# Mutating an antibody Fv against a ChrR-like cupin domain

The target is a ChrR-like cupin domain-containing protein, or possibly just one domain of it. The site is a patch of strands and neighboring loops that offers hydrophobic side chains, basic residues and exposed backbone.

Target sequence: MEKQVTRTSEMNWKPLIEEGVKTDGIYVKILCFDPAANRTTAFLLKFEAGASYPLHSHPAGEEIFVLEGEVRSGKDELKKGDYLYMPPGSTHSVFSKTGCILLFRVPEEVVILK

Starting Fv: VH: QVQLQESGPGLVKPSETLSLTCTVSGFSVSDYWWHWVRQAPGKGLEWLGVIGDGGGTKYNTPFTSRLTISVDTSKNQFSLKLSSVTAADTAVYYCARMDLDILDHWGQGTLVTVSS VL: EIVLTQSPDFQSVTPKEKVTITCRASQSVSTDLHWYQQKPDQSPKLLIKHADELESGIPSRFSGSGSGTDFTLTINSLEAEDAATYYCQQVYYYPLTFGQGTKLEIK

Every structure and outcome here is computed, so however plausible an effect looks, it has not been measured. Binder residues carry H: for the heavy chain or L: for the light chain, and target residues have no prefix. Numbering is sequential along each chain and follows no antibody scheme.

In the starting model, CDR-H1 and CDR-H2 meet Lys22, while H:Trp33 and H:Met98 rest against Leu55, and H:Leu100 covers Ser93 and Phe95. CDR-L2 presents acidic side chains to Arg72 and Lys75, and CDR-L3 runs along Gly89 to Thr91. Each trial mutates the best design so far, called the reference, and is compared with it.

## Trial 1: H:Asp101Asn

H:Asp101Asn, applied to the starting Fv, yields a far looser predicted binder. This CDR-H3 aspartate only grazes Leu55, Gly74 and Ser93, yet with asparagine the Fv cannot be placed reliably on the target. The mutation keeps the size and removes the charge, so the carboxylate may support the loop's shape or complement the basic surface nearby. The direct contacts alone don't explain the loss. The aspartate stays.

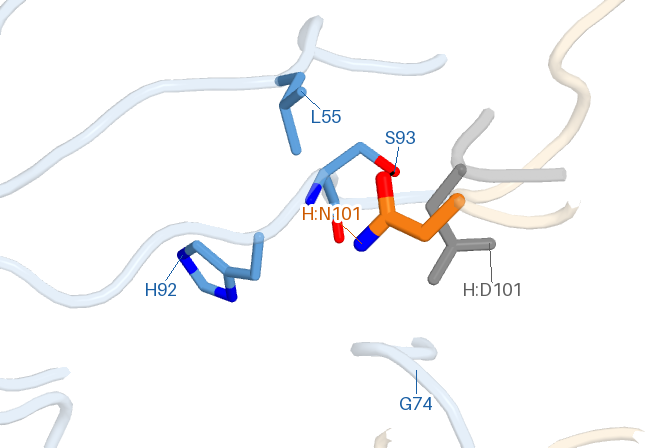
H:Asp101Asn beside Leu55, Gly74, His92 and Ser93, with the old side chain in gray, the new one in orange and target residues in blue. In every panel, a dashed line is a polar contact in that particular model; a bond that most other predictions lack is treated as absent in the text.

## Trial 2: H:Leu100Val

For H:Leu100Val, the computed effect on binding is strongly unfavorable. Leucine reaches from CDR-H3 to lie against Ser93 and Phe95, whereas the valine variant has no dependable bound model. Valine is also hydrophobic, but it is shorter and branches next to the backbone, so it may fall short of that surface or strain the loop. The reference is unchanged.

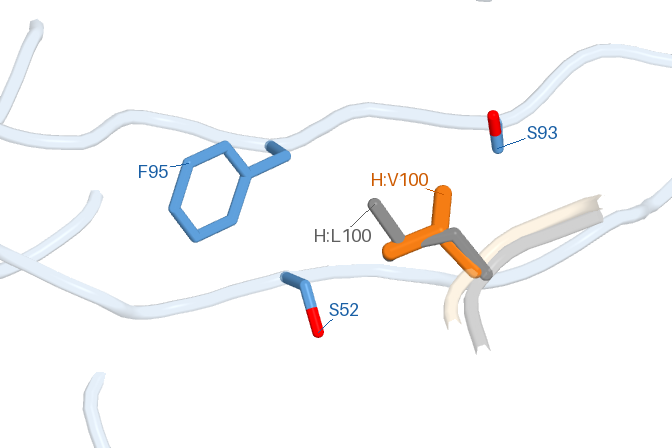
H:Leu100Val with the target's Ser52, Ser93 and Phe95.

## Trial 3: H:Asp53Asn

The H:Asp53Asn variant is predicted to gain affinity. At this CDR-H2 position, both residues lean on Lys22 and hydrogen-bond to its backbone, so the contacts don't account for the gain. One possibility is that a neutral amide costs less than a carboxylate to pull out of water. A nearby lysine does not automatically call for an acid, especially when the hydrogen bond goes to its backbone. This variant becomes the reference.

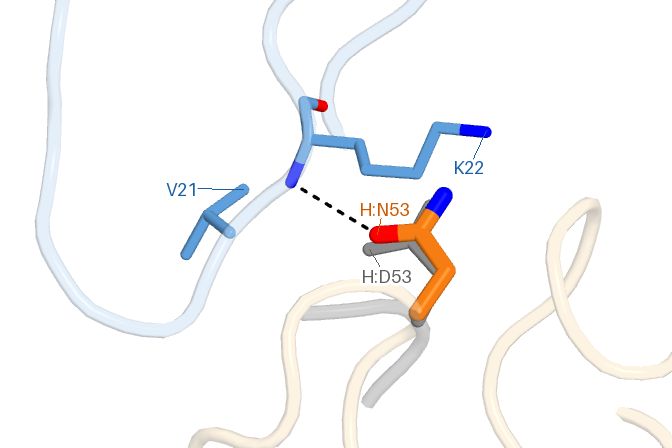
H:Asp53Asn next to Val21 and Lys22.

## Trial 4: L:Tyr94Trp

L:Tyr94Trp is expected to leave binding about as it is. In the reference, this CDR-L3 tyrosine sits against Leu55 and Thr91 and hydrogen-bonds to the Leu55 backbone. Tryptophan keeps the packing but drops the bond, and its broader ring may make up the difference. With nothing gained, tyrosine stays.

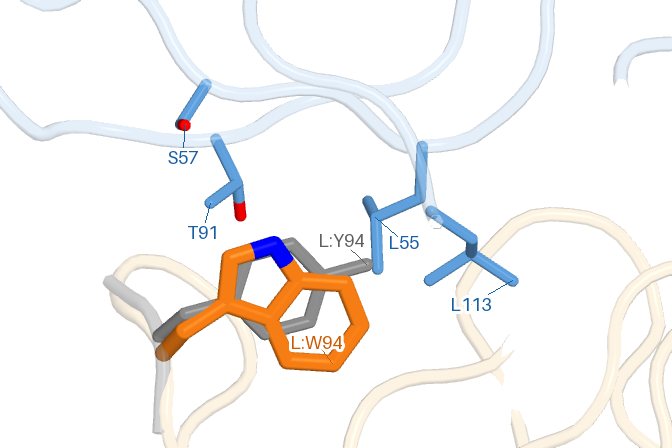
L:Tyr94Trp among Leu55, Ser57, Thr91 and Leu113.

## Trial 5: H:Gly52Ala

With H:Gly52Ala, the Fv is predicted to be a better binder than the reference. The CDR-H2 glycine has no persistent target contact, and alanine only brushes Gly20 and Val21. More happens elsewhere: H:Gly54 gains a backbone-to-backbone hydrogen bond with Gly20, H:Trp33 picks up Tyr53, and H:Asp101 settles against Leu55.

Alanine allows fewer backbone conformations than glycine, so it may steady the loop in a shape that suits the target. It is carried forward alongside H:Asp53Asn.

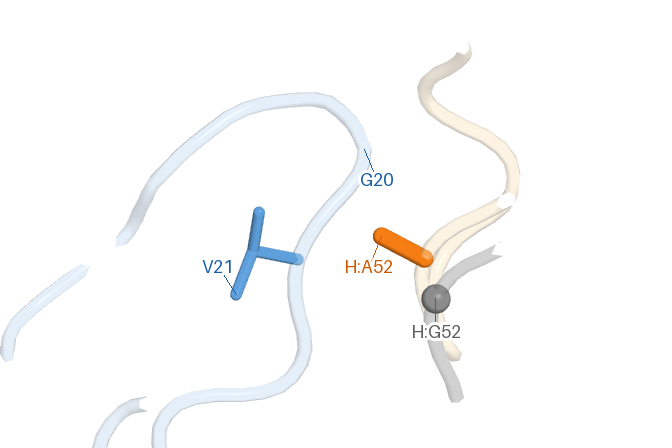
H:Gly52Ala near Gly20 and Val21.

## Trial 6: H:Gly56Tyr

Introducing H:Gly56Tyr gives a much looser binder in the prediction. This CDR-H2 glycine forms a main-chain hydrogen bond with Gly20, and the tyrosine variant finds no convincing bound arrangement. A large ring may not fit where the backbones come so close, or the turn may need angles that favor glycine. The mutation is dropped.

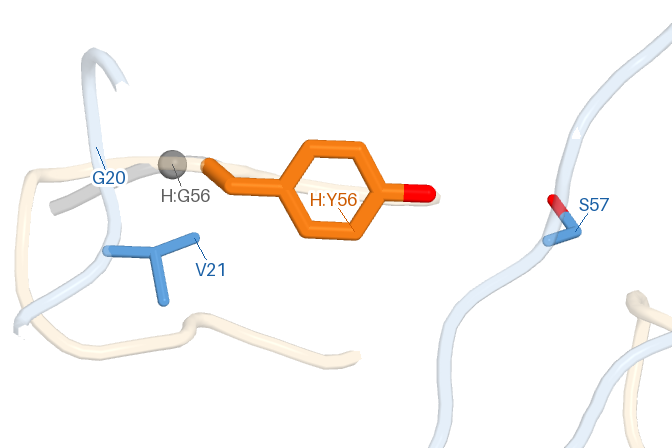
H:Gly56Tyr laid onto the earlier design's pose, with Gly20, Val21 and Ser57.

## Trial 7: L:His50Arg

The modelled effect of L:His50Arg is highly unfavorable for binding. The CDR-L2 histidine lies against Gly74 and Lys75, while the arginine complex is too uncertain to read contacts from. A long cationic side chain would sit near Lys75 and Arg72, which makes repulsion or crowding a reasonable guess. Histidine is retained.

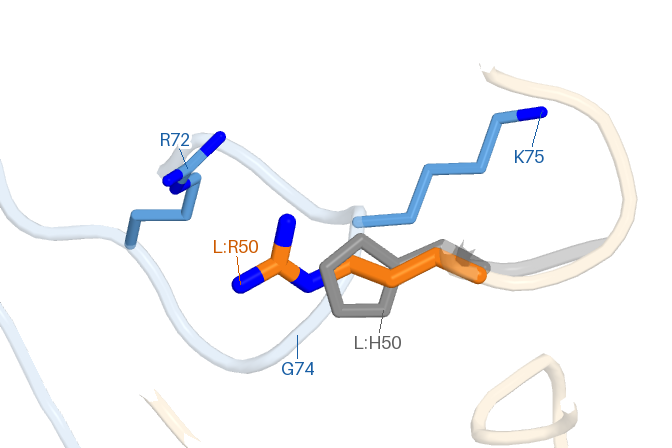
L:His50Arg with Arg72, Gly74 and Lys75.

## Trial 8: H:Trp33Thr

The H:Trp33Thr variant gains predicted affinity. The CDR-H1 tryptophan spans Val21, Tyr53, Pro54 and Leu55, and threonine keeps only Pro54. Elsewhere, L:Glu53 gains a salt bridge with Lys75 and L:Tyr94 reaches Ser57. In exchange, H:Leu100 loses a backbone hydrogen bond with Leu55, H:Asp101 eases off Leu55, and L:Tyr92 leaves Pro87.

These contacts offer no obvious reason for an improvement. Perhaps removing the bulky indole lets the whole Fv seat more comfortably. The reference is now H:Trp33Thr/H:Gly52Ala/H:Asp53Asn.

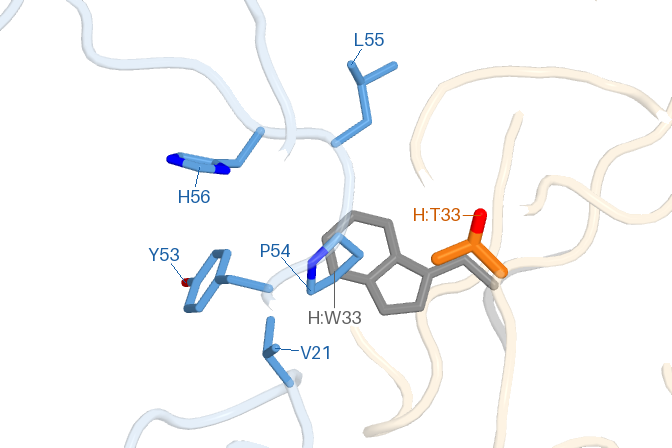
H:Trp33Thr facing Val21, Tyr53, Pro54, Leu55 and His56.

## Trial 9: L:Glu53Asp

L:Glu53Asp is expected to make little difference to binding. The CDR-L2 glutamate forms a salt bridge with Lys75, while the shorter aspartate holds no lasting target contact. That bridge therefore looks dispensable, possibly because L:Asp52 also pairs with Lys75. The reference keeps glutamate.

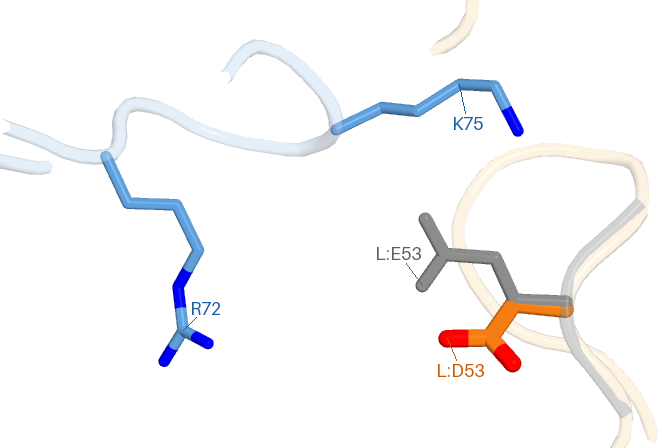
L:Glu53Asp near Arg72 and Lys75.

## Trial 10: H:Gly54Tyr

With H:Gly54Tyr, the Fv is modelled as a poorer binder than the reference. Tyrosine lies against Gly20 and Lys22, but the main-chain hydrogen bond that glycine makes with Gly20 is gone. The added surface apparently does not repay disturbing the close backbone fit of CDR-H2, and glycine stays.

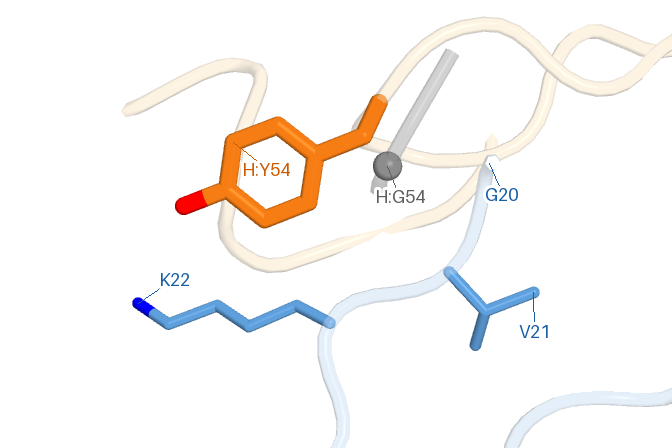
H:Gly54Tyr beside Gly20, Val21 and Lys22.

## Trial 11: L:Asp32Lys

L:Asp32Lys, applied to the reference, yields far looser computed binding. The CDR-L1 aspartate makes only glancing contact with Gly74 and Thr91. Lysine adds a hydrogen bond to the Thr91 backbone, while the salt bridge from L:Glu53 to Lys75 disappears.

Losing that bridge is tolerated in trial 9, so it is unlikely to be the whole cause. More plausibly, a longer, positively charged residue is a poor match for this basic part of the site. Aspartate is kept.

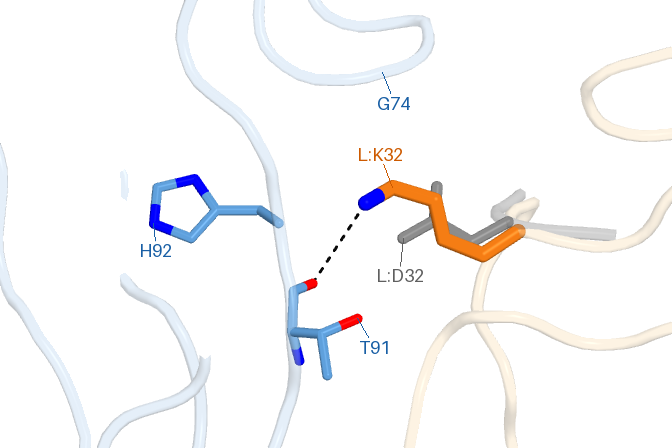
L:Asp32Lys with Gly74, Thr91 and His92.

## Trial 12: L:Tyr94Leu

For L:Tyr94Leu, the predicted effect on binding is unfavorable. Tyrosine now contacts Leu55, His56, Ser57 and Thr91 and hydrogen-bonds to the Leu55 backbone, whereas leucine holds on to Thr91 alone. L:Tyr92 regains Pro87, and L:Glu53 loses its bridge to Lys75.

Tryptophan also lacks the hydrogen bond yet is tolerated in an earlier reference, which suggests that the reach of an aromatic ring matters more than the hydroxyl. Tyrosine remains.

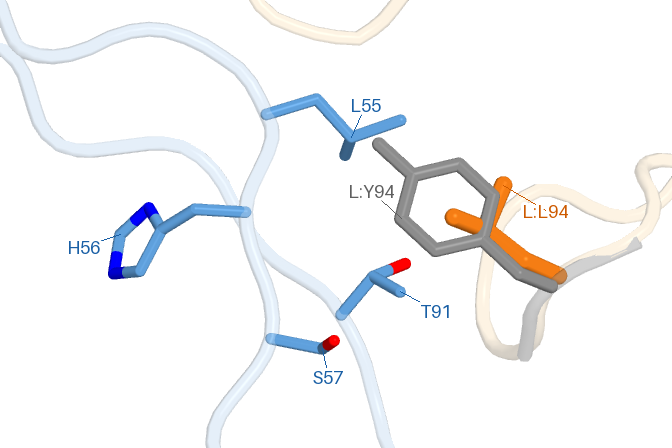
L:Tyr94Leu among Leu55, His56, Ser57 and Thr91.

## Trial 13: L:Leu96Trp

The L:Leu96Trp variant is predicted to lose a great deal of affinity. The CDR-L3 leucine hardly reaches Leu55, and tryptophan makes fuller contact with it. H:Leu100 also gains a backbone hydrogen bond to Ser93, and L:Tyr92 meets Pro87.

However, H:Thr33 comes off Pro54, L:Tyr94 loses its bond to the Leu55 backbone, and L:Glu53 parts from Lys75. The indole may act as a wedge, improving its own contact while displacing others. The reference keeps leucine.

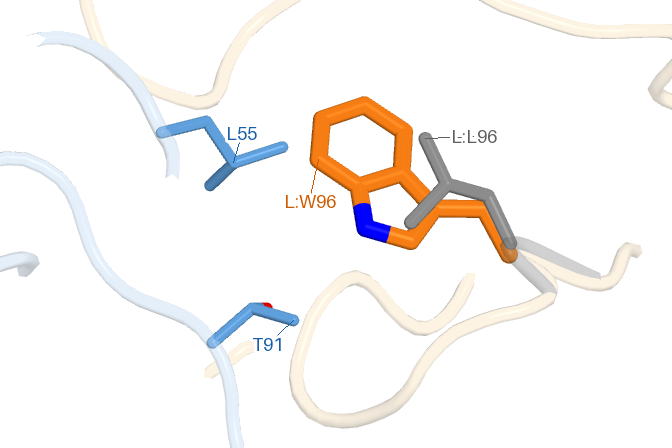
L:Leu96Trp next to Leu55 and Thr91.

## Trial 14: H:Leu100Asp

H:Leu100Asp is expected to weaken binding. Aspartate trades leucine's packing against Ser93 and Phe95 for a salt bridge with Arg72 and a hydrogen bond to Ser93, and L:Tyr92 picks up Pro87. Polar contacts come with a desolvation cost, and here they seem not to replace the nonpolar cover on Phe95. Together with the valine result, this suggests that both reach and hydrophobicity matter. Leucine stays.

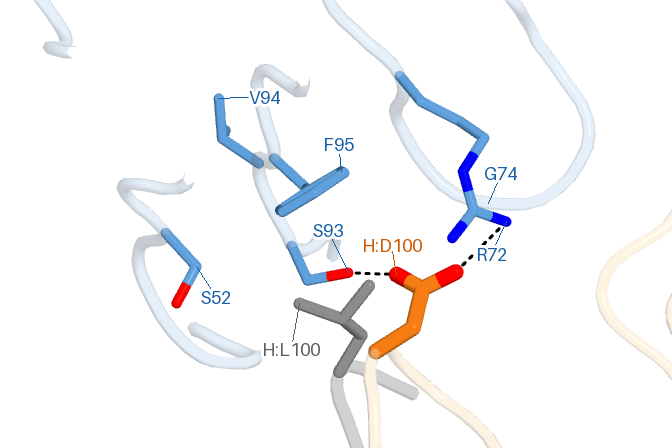
H:Leu100Asp with surrounding target residues, including Arg72, Ser93 and Phe95.

## Trial 15: H:Asn53Tyr

With H:Asn53Tyr, the prediction is a far poorer binder than the reference. Tyrosine still rests on Lys22 but gives up the hydrogen bond to its backbone. H:Gly55 and H:Gly56 also lose their main-chain bonds with Gly20, and the L:Glu53 bridge to Lys75 breaks. The ring appears to push CDR-H2 out of register with the target loop, so asparagine is retained.

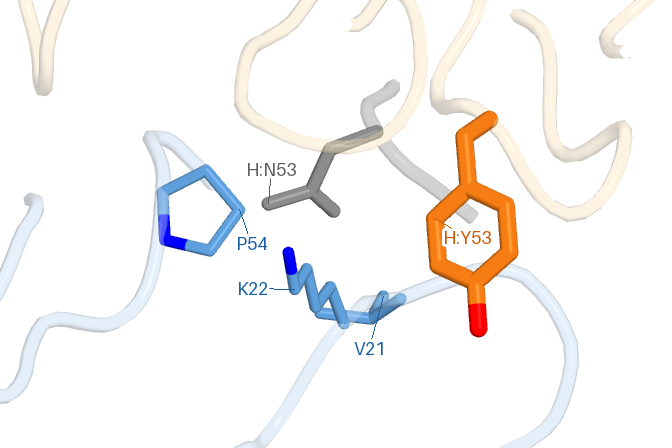
H:Asn53Tyr near Val21, Lys22 and Pro54.

## Trial 16: H:Asp101Leu

H:Asp101Leu yields a much looser predicted binder. Aspartate only skims Leu55, Gly74 and Ser93, but the leucine variant gives no trustworthy placement on the target. Since a polar and a nonpolar neutral replacement both fare badly, the carboxylate itself probably matters, although its target contacts don't show how. The reference stands.

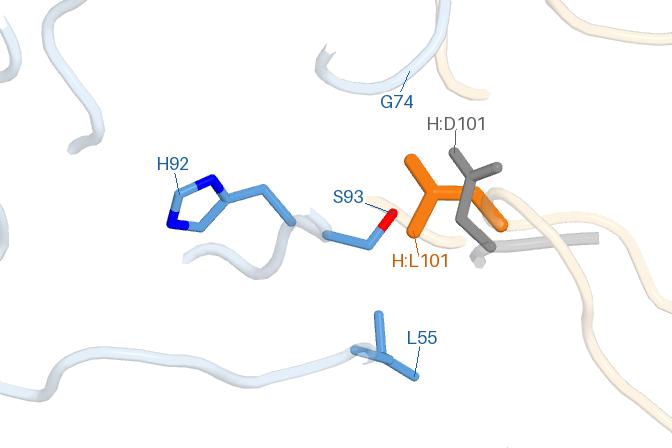
H:Asp101Leu beside Leu55, Gly74, His92 and Ser93.

## The resulting design: H:Trp33Thr/H:Gly52Ala/H:Asp53Asn

The best design overall carries H:Trp33Thr/H:Gly52Ala/H:Asp53Asn with an unchanged light chain. It is predicted to bind far better than the starting Fv, and its interface is modelled with confidence.

Final Fv: VH: QVQLQESGPGLVKPSETLSLTCTVSGFSVSDYTWHWVRQAPGKGLEWLGVIANGGGTKYNTPFTSRLTISVDTSKNQFSLKLSSVTAADTAVYYCARMDLDILDHWGQGTLVTVSS VL: EIVLTQSPDFQSVTPKEKVTITCRASQSVSTDLHWYQQKPDQSPKLLIKHADELESGIPSRFSGSGSGTDFTLTINSLEAEDAATYYCQQVYYYPLTFGQGTKLEIK

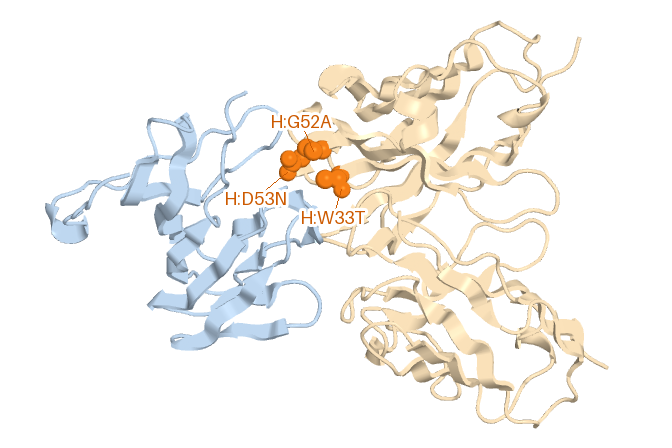
The whole final complex, with the target in pale blue, the binder in pale orange and the side chains of H:Thr33, H:Ala52 and H:Asn53 as orange spheres.

## What this target wants from a binder

At the loop from Gly20 to Lys22, the predictions favor a close backbone fit. H:Gly54, H:Gly55 and H:Gly56 bond to Gly20, a neutral H:Asn53 bonds to the Lys22 backbone, and H:Ala52 may steady the turn. Nearby, a small threonine at H:33 is preferred to tryptophan against Pro54.

Across the middle of the site, they favor leucine at H:100 against Ser93 and Phe95, and an aromatic ring at L:94 spanning Leu55 and Thr91. H:Met98 on Leu55, L:Tyr93 on Gly89 and Ser90, and the backbone bonds from L:Val91 and L:Tyr92 to Thr91 also carry the modelled interface, though no trial mutates them.

Around Gly74 and Lys75, the predictions favor keeping H:Asp101, L:Asp32 and L:His50, even though those aspartates make little direct contact. L:Asp52 and L:Glu53 pair with Lys75, and the latter can be shortened with little predicted effect.

The changes to avoid, going by these predictions, are bulky rings at H:53, H:54, H:56 or L:96, positive side chains at L:32 or L:50, a shorter or charged residue at H:100, and loss of the acid at H:101.